Substitutions in a minibinder designed against a bacterial lactoylglutathione lyase family enzyme

The target is a bacterial catechol 2,3-dioxygenase-like enzyme of the lactoylglutathione lyase family.

Target sequence: MSQSLFLVTLLVDDYDRAKAFYCGALGFDCLQDEVQPEGKRWVVVKPKGGDGAAFLLAKAVNETQKAAIGNQTGGRVGFFLKTDDFARDHAAMLARGVRFLEQPRHEVYGTVAVFSDPYGNTFDLIRHAAPTAS

Starting minibinder sequence: MSKEKAKKFVEDLTDEALKQMAQVLKEEGNYSKESLENFVKSLFAALGFEDYFEEYAEILIKKILKFMKELEEEEEEEEEQ

All structures and binding outcomes described here are computed predictions, not measurements.

Leu43→Gln, in the binder's third helix, makes a far poorer predicted binder than the starting design. The leucine lies against Ala91 and Ala92 on a target helix, whereas the glutamine design cannot be placed on the target with confidence. Alanine side chains offer an amide no hydrogen-bonding partner, so this spot probably needs a nonpolar residue.

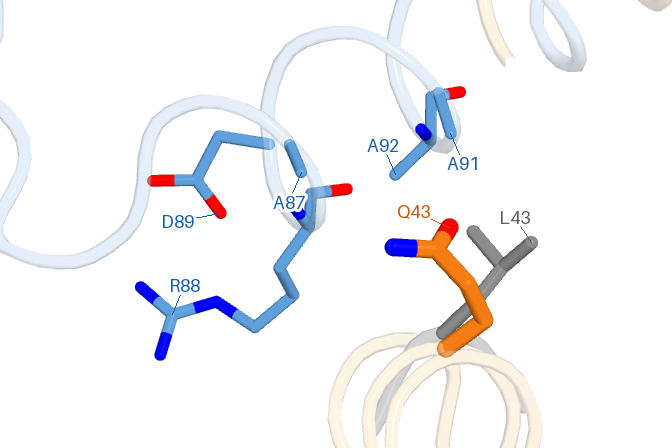
Leu43→Gln near target Ala87, Arg88, Asp89, Ala91 and Ala92, with the old side chain in gray, the new one in orange and target residues in blue. Dashes in these pictures mark polar contacts in a single prediction; the text follows the consensus of the predictions, so the two can differ.

With Gln20→Ala + Ala46→Asp, predicted affinity decreases. In the binder's second helix, Gln20 hydrogen-bonds to target His90, which the alanine only grazes. In the third helix, Asp46 keeps a backbone hydrogen bond to target Arg96 and adds a salt bridge to it, but trades contact with target Arg88 for Ala92 and sits near the like charge of target Asp89. Repulsion may offset the salt bridge, although the two substitutions cannot be judged separately.

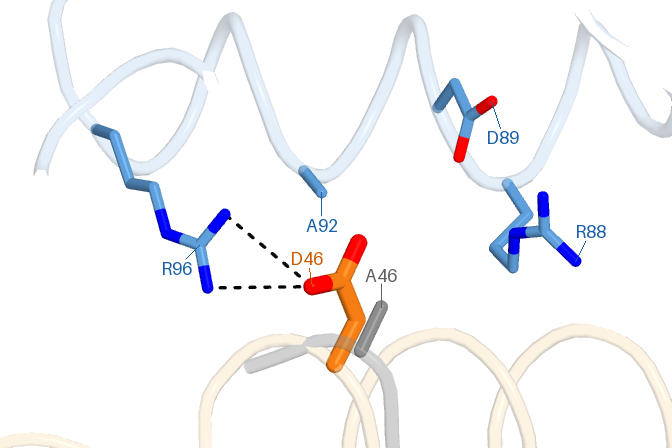
Ala46→Asp with target Arg88, Asp89, Ala92 and Arg96.

Ala17→Ile + Glu28→Ala underperforms in silico. Both lie in the binder's second helix. The isoleucine rests on target Leu94, which Ala17 scarcely reaches, while position 28 loses its faint contact with target Phe86 and Ala87. Added hydrophobic contact would ordinarily be welcome, so these changes do not readily explain the result.

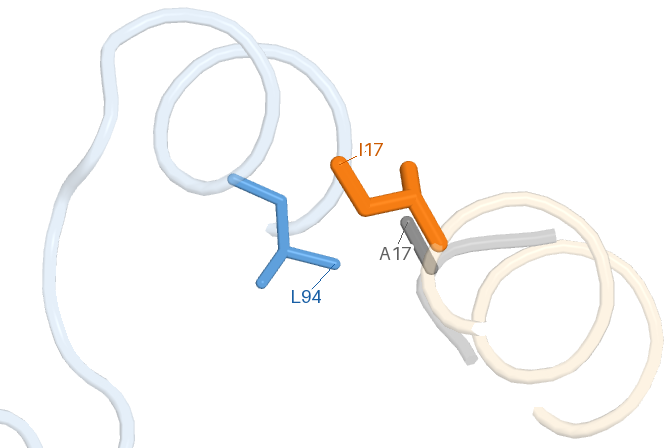
Ala17→Ile with target Leu94.

Glu16→His + Val24→Phe is predicted to be harmful. The histidine gives up Glu16's hydrogen bond to target Gln103. Val24, in the second helix, nestles among target Phe86, Ala87 and Pro104, and phenylalanine keeps these neighbours while extending to target His106 and Thr111. However, binder Glu27 leaves target His106 and binder Leu47 leaves target Ala95. The ring may be bulky enough to shift the binder, but the lost hydrogen bond could also be responsible.

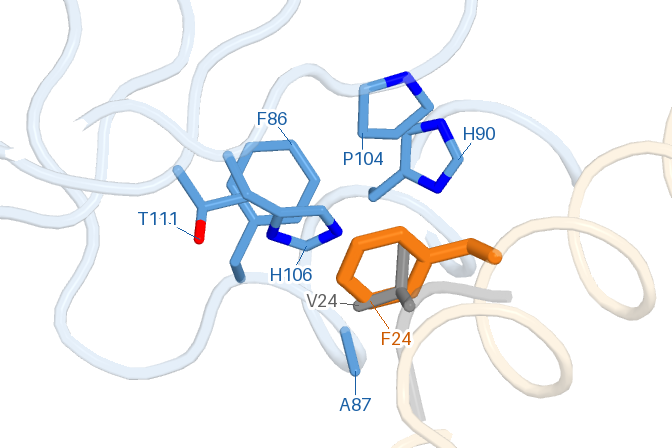
Val24→Phe with target Phe86, Ala87, His90, Pro104, His106 and Thr111.

Predicted affinity decreases sharply with Phe9→Tyr. This phenylalanine, in the binder's first helix, contacts target Ala95, and the tyrosine design yields no reliable complex. A hydroxyl at the tip of so large a ring may be hard to accommodate, either at the interface or within the binder itself.

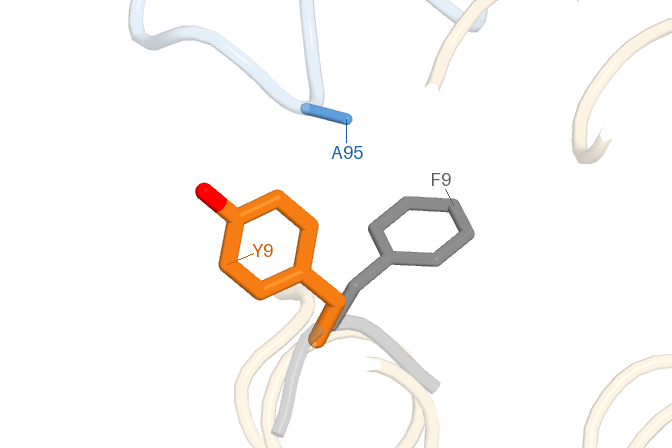
Phe9→Tyr with target Ala95.

Phe39→Leu gives a much poorer predicted binder. From the third helix, the ring spans target Ala87 and Ala91, one helical turn apart, while leucine reaches only Ala87. Binder Ala46 also parts from target Arg88, and new contacts with target Leu94 and Ala95 do not compensate. A broad aromatic face seems better able to cover the shallow surface that two alanines leave.

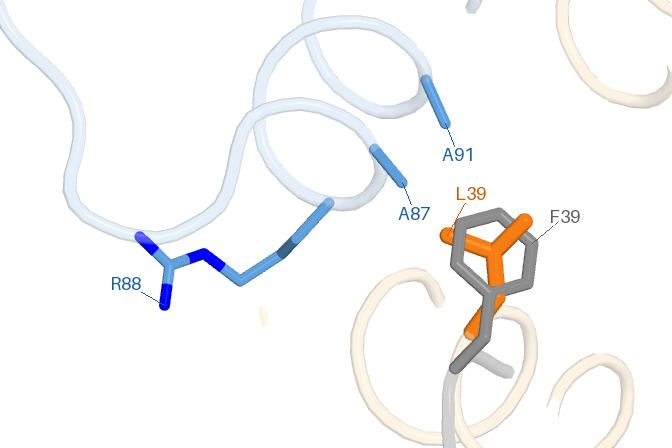
Phe39→Leu with target Ala87, Arg88 and Ala91.

Leu47→Lys is predicted to be very harmful. Leu47, in the third helix, sits against Ala92, Ala95 and Arg96 at the end of the target helix, and with lysine the binder's position becomes uncertain. The substitution removes a branched hydrophobic group and would bring a positive charge near the target arginine, both plausible costs.

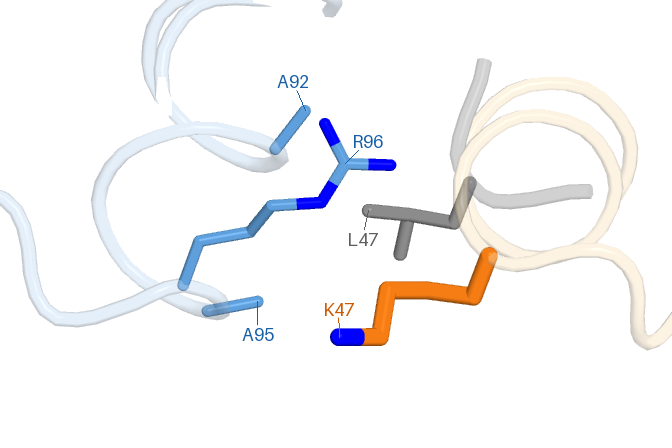
Leu47→Lys with target Ala92, Ala95 and Arg96.

Glu27→Ala outperforms the starting design in silico and becomes the running best. Position 27, in the second helix, touches His106 on a target strand both before and after, so the contacts do not account for the gain. Alanine favours helix formation and may provide the same contact without the cost of partly burying a carboxylate. Ala27 is carried forward.

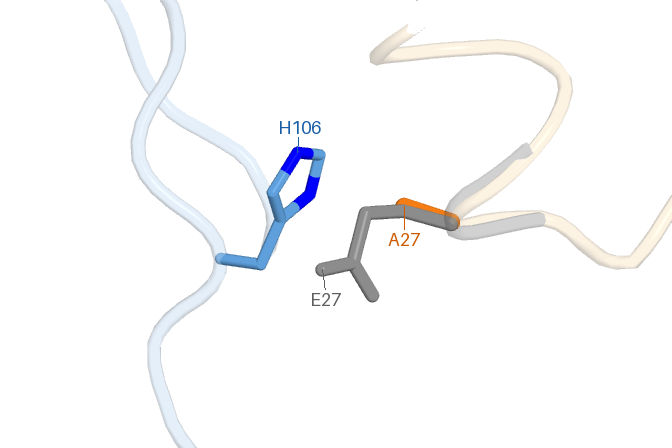
Glu27→Ala with target His106.

Against this new running best, Val24→Pro lowers predicted affinity. Proline stays with target Phe86 and Pro104 but loses Ala87, and binder Gln20 moves from target His90 and Gln103 to Leu94. Lacking a backbone amide hydrogen, proline probably distorts the second helix where it meets the target.

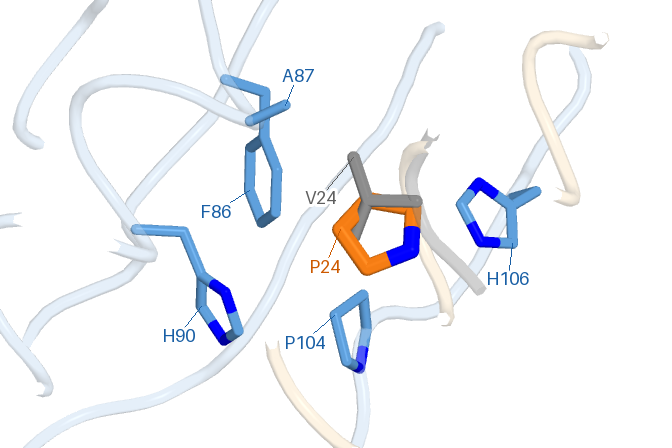
Val24→Pro with target Phe86, Ala87, His90, Pro104 and His106.

Gln23→Asn + Phe39→Ile underperforms badly in silico. In the running best, Gln23 of the second helix hydrogen-bonds to the backbone of target Pro104, and Phe39 covers target Ala87 and Ala91. No dependable binding mode emerges once both are replaced. The shorter asparagine may fail to reach its partner, and the earlier leucine result suggests that losing the ring is costly, but neither substitution is isolated here.

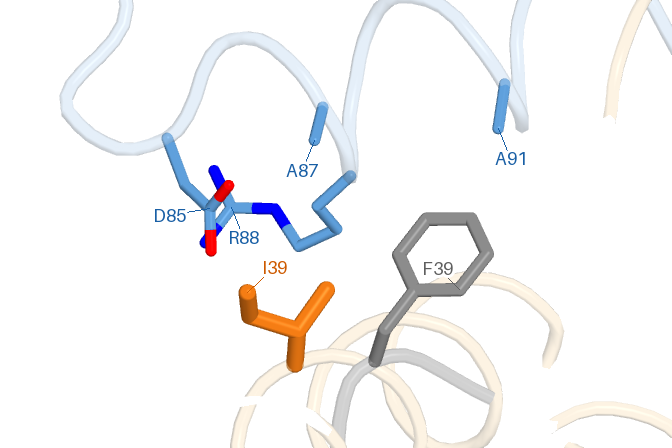
Phe39→Ile with target Asp85, Ala87, Arg88 and Ala91.

A large decrease in predicted affinity follows Val24→Ser + Leu43→Met. Serine retains valine's neighbours and adds target His90, but puts a hydroxyl in largely nonpolar surroundings. Methionine keeps target Ala91 and loses Ala92. Binder Gln20 also lets go of target His90, while binder Gln23 gains a hydrogen bond to target Gln103. Either substitution could weaken the hydrophobic fit, and their shares are unknown.

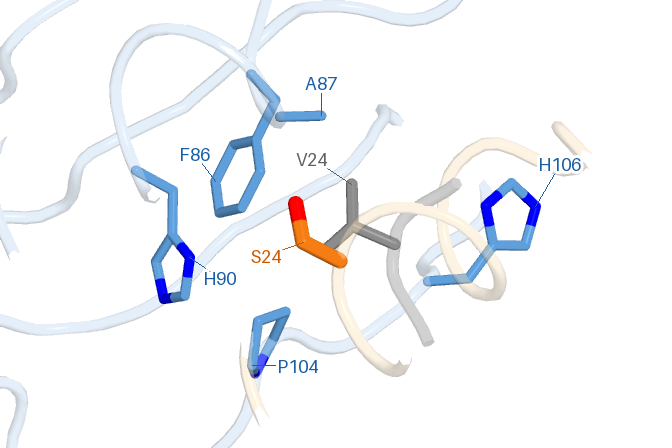
Val24→Ser with target Phe86, Ala87, His90, Pro104 and His106.

Leu43→Glu likewise produces a far poorer predicted binder. The leucine's fit against target Ala91 and Ala92 gives way to a complex that cannot be modelled with confidence. Burying a charge against methyl groups, with target Asp89 nearby, is likely to be expensive, in keeping with the glutamine result.

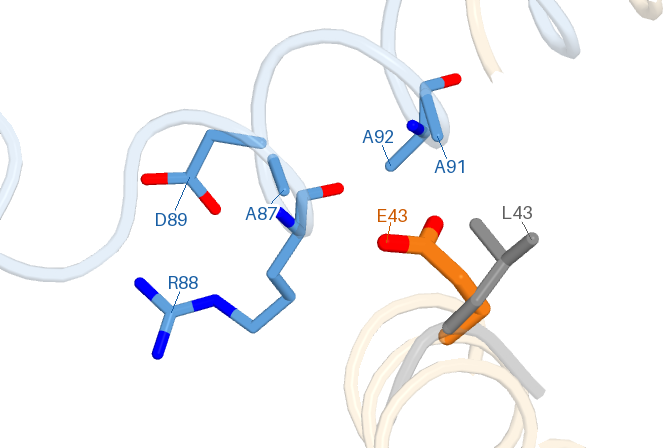
Leu43→Glu with target Ala87, Arg88, Asp89, Ala91 and Ala92.

Ala46→Tyr is predicted to be harmful. The tyrosine touches target Ala92 as well as Arg88, but the backbone hydrogen bond to target Arg96 disappears, and neighbouring binder Leu47 loses target Ala95 and Arg96. A small residue at 46 apparently lets this part of the third helix settle close to the target.

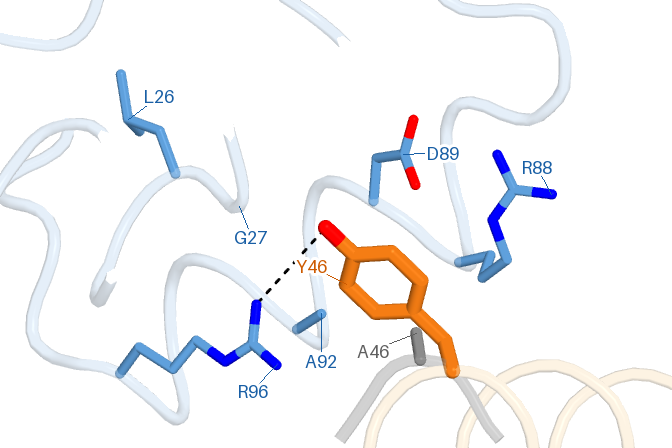
Ala46→Tyr with target Arg88, Asp89, Ala92 and Arg96.

The Val24→Thr design underperforms the running best in silico. Threonine keeps target Ala87 and meets His106, but loses Phe86 and Pro104, and binder Gln20 no longer hydrogen-bonds to target His90. Because threonine is nearly the same shape as valine, the result suggests that this pocket prefers a methyl group to a hydroxyl.

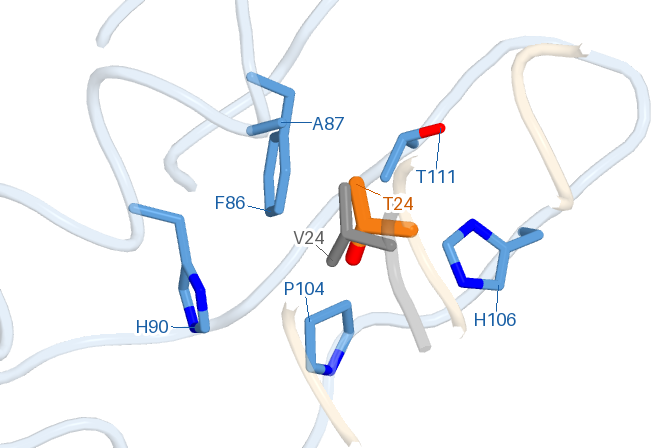
Val24→Thr with target Phe86, Ala87, His90, Pro104, His106 and Thr111.

With Leu47→Tyr, predicted affinity decreases steeply. Where leucine fits against target Ala92, Ala95 and Arg96, tyrosine leaves the binder without a trustworthy placement. Taken with the lysine result, this suggests that the site needs a compact aliphatic side chain and that a long, polar-tipped one fits poorly.

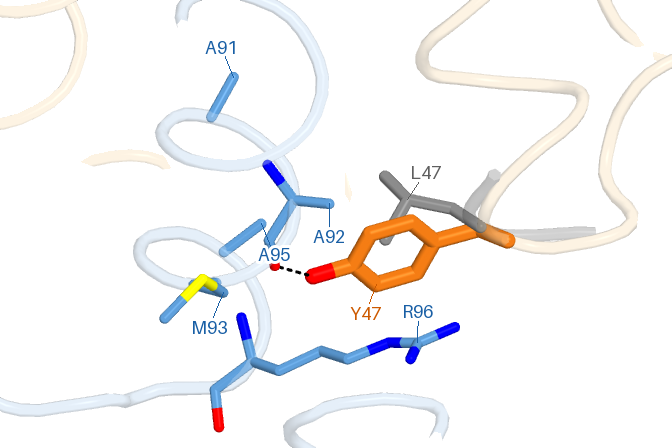
Leu47→Tyr with target Ala91, Ala92, Met93, Ala95 and Arg96.

Gln20→Ser is predicted to be harmless, leaving affinity about level. The glutamine hydrogen-bonds to target His90 and lies against Gln103 and Pro104, whereas serine simply hydrogen-bonds to target Gln103. One polar contact seems able to stand in for another, so the bond to His90 is probably not essential. The running best keeps Gln20.

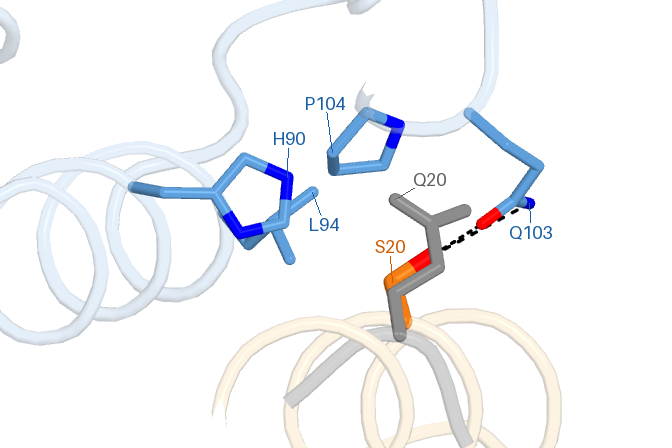
Gln20→Ser with target His90, Leu94, Gln103 and Pro104.

Phe9→Thr + Asn30→Ile is a better predicted binder and becomes the running best. Threonine only brushes target Ala95, and position 30, in a binder loop, has no lasting target contact as either residue. Elsewhere, binder Leu13 now meets target Ala95, and binder Ala17 and Met21 meet target Leu94, although Gln20 lies less closely against target His90. Removing the ring may let these residues approach, which would fit with the larger tyrosine faring badly. Yet the same contacts appear with Phe39→Leu, so they do not guarantee a gain, and Ile30 may contribute through the loop's conformation. Both substitutions are carried forward.

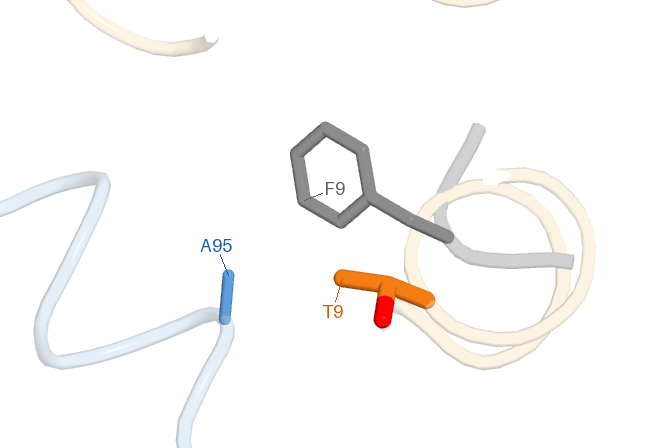
Phe9→Thr with target Ala95.

On this new background, Leu47→Tyr is again predicted to be very harmful. This time the complex can be interpreted: tyrosine contacts target Ala95 and Arg96 and hydrogen-bonds to the Arg96 backbone, but loses Ala92. Binder Ala46 separates from target Arg88, and binder Gln20 loses its hydrogen bond to target His90. The new bond evidently does not repay what looks like a poorer seating of the binder.

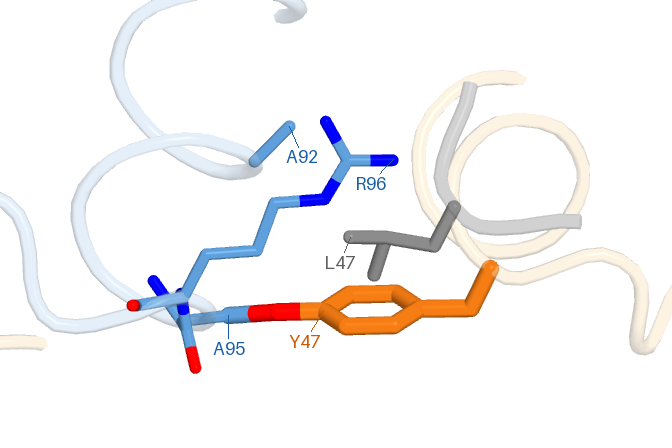
Leu47→Tyr with target Ala92, Ala95 and Arg96.

Glu34→Lys + Asn38→Lys leaves predicted affinity essentially unchanged. Both positions lie in the third helix, and neither makes a persistent target contact before or after, which probably explains why the added positive charge matters little. The running best stays as it is.

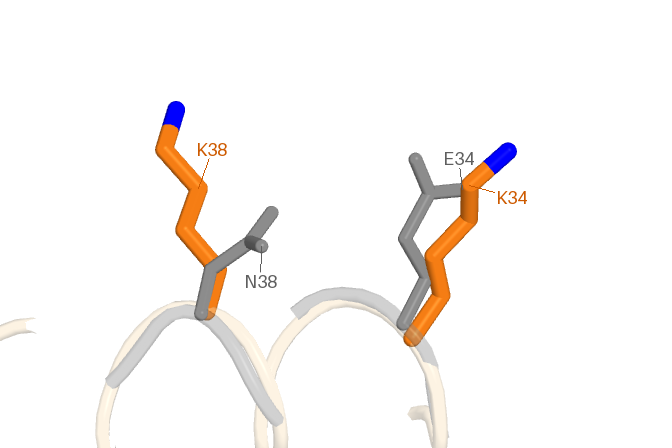
Glu34→Lys + Asn38→Lys, with no target residue close enough to be drawn.

The best design overall carries Phe9→Thr + Glu27→Ala + Asn30→Ile. It outperforms the starting design in silico, and its interface is predicted with confidence.

Final minibinder sequence: MSKEKAKKTVEDLTDEALKQMAQVLKAEGIYSKESLENFVKSLFAALGFEDYFEEYAEILIKKILKFMKELEEEEEEEEEQ

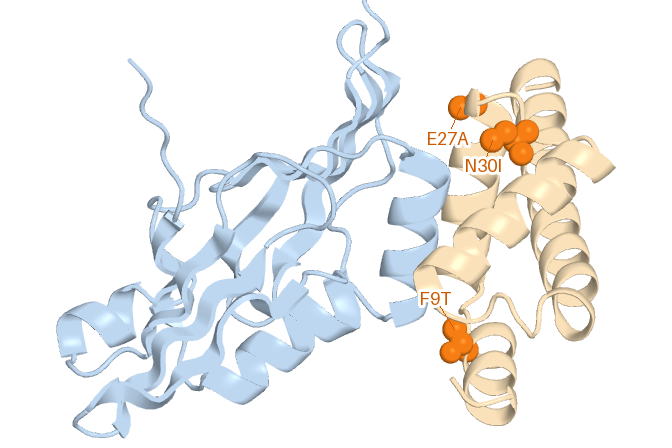
The final complex, with the target in pale blue, the binder in pale orange and the side chains that differ from the start as orange spheres.

The predictions favor a binder that covers the alanine-rich face of the target helix running from Phe86 to Arg96 with closely fitted nonpolar side chains. The binder's third helix carries the most sensitive positions: an aromatic Phe39 over target Ala87 and Ala91, Leu43 over target Ala91 and Ala92, and Leu47 against target Ala92, Ala95 and Arg96. A small Ala46 between them preserves the backbone hydrogen bond to target Arg96. From the second helix, the preferred residues are a compact, nonpolar Val24 among target Phe86, Ala87 and Pro104, and alanine over glutamate at 27, beside target His106. Binder Leu13, Ala17 and Met21 extend the nonpolar cover to target Leu94 and Ala95. Position 20 accepts either glutamine or serine as a hydrogen-bonding residue, position 9 needs no ring, at least alongside Ile30, and positions 34 and 38 together tolerate lysine.

The predictions disfavor polar or charged side chains at binder positions 43 and 47, a smaller aliphatic residue at 39, proline or threonine at 24, and tyrosine at 9, 46 or 47. An extra hydrogen bond or salt bridge is not expected to help when it comes at the expense of the close nonpolar fit along the target helix.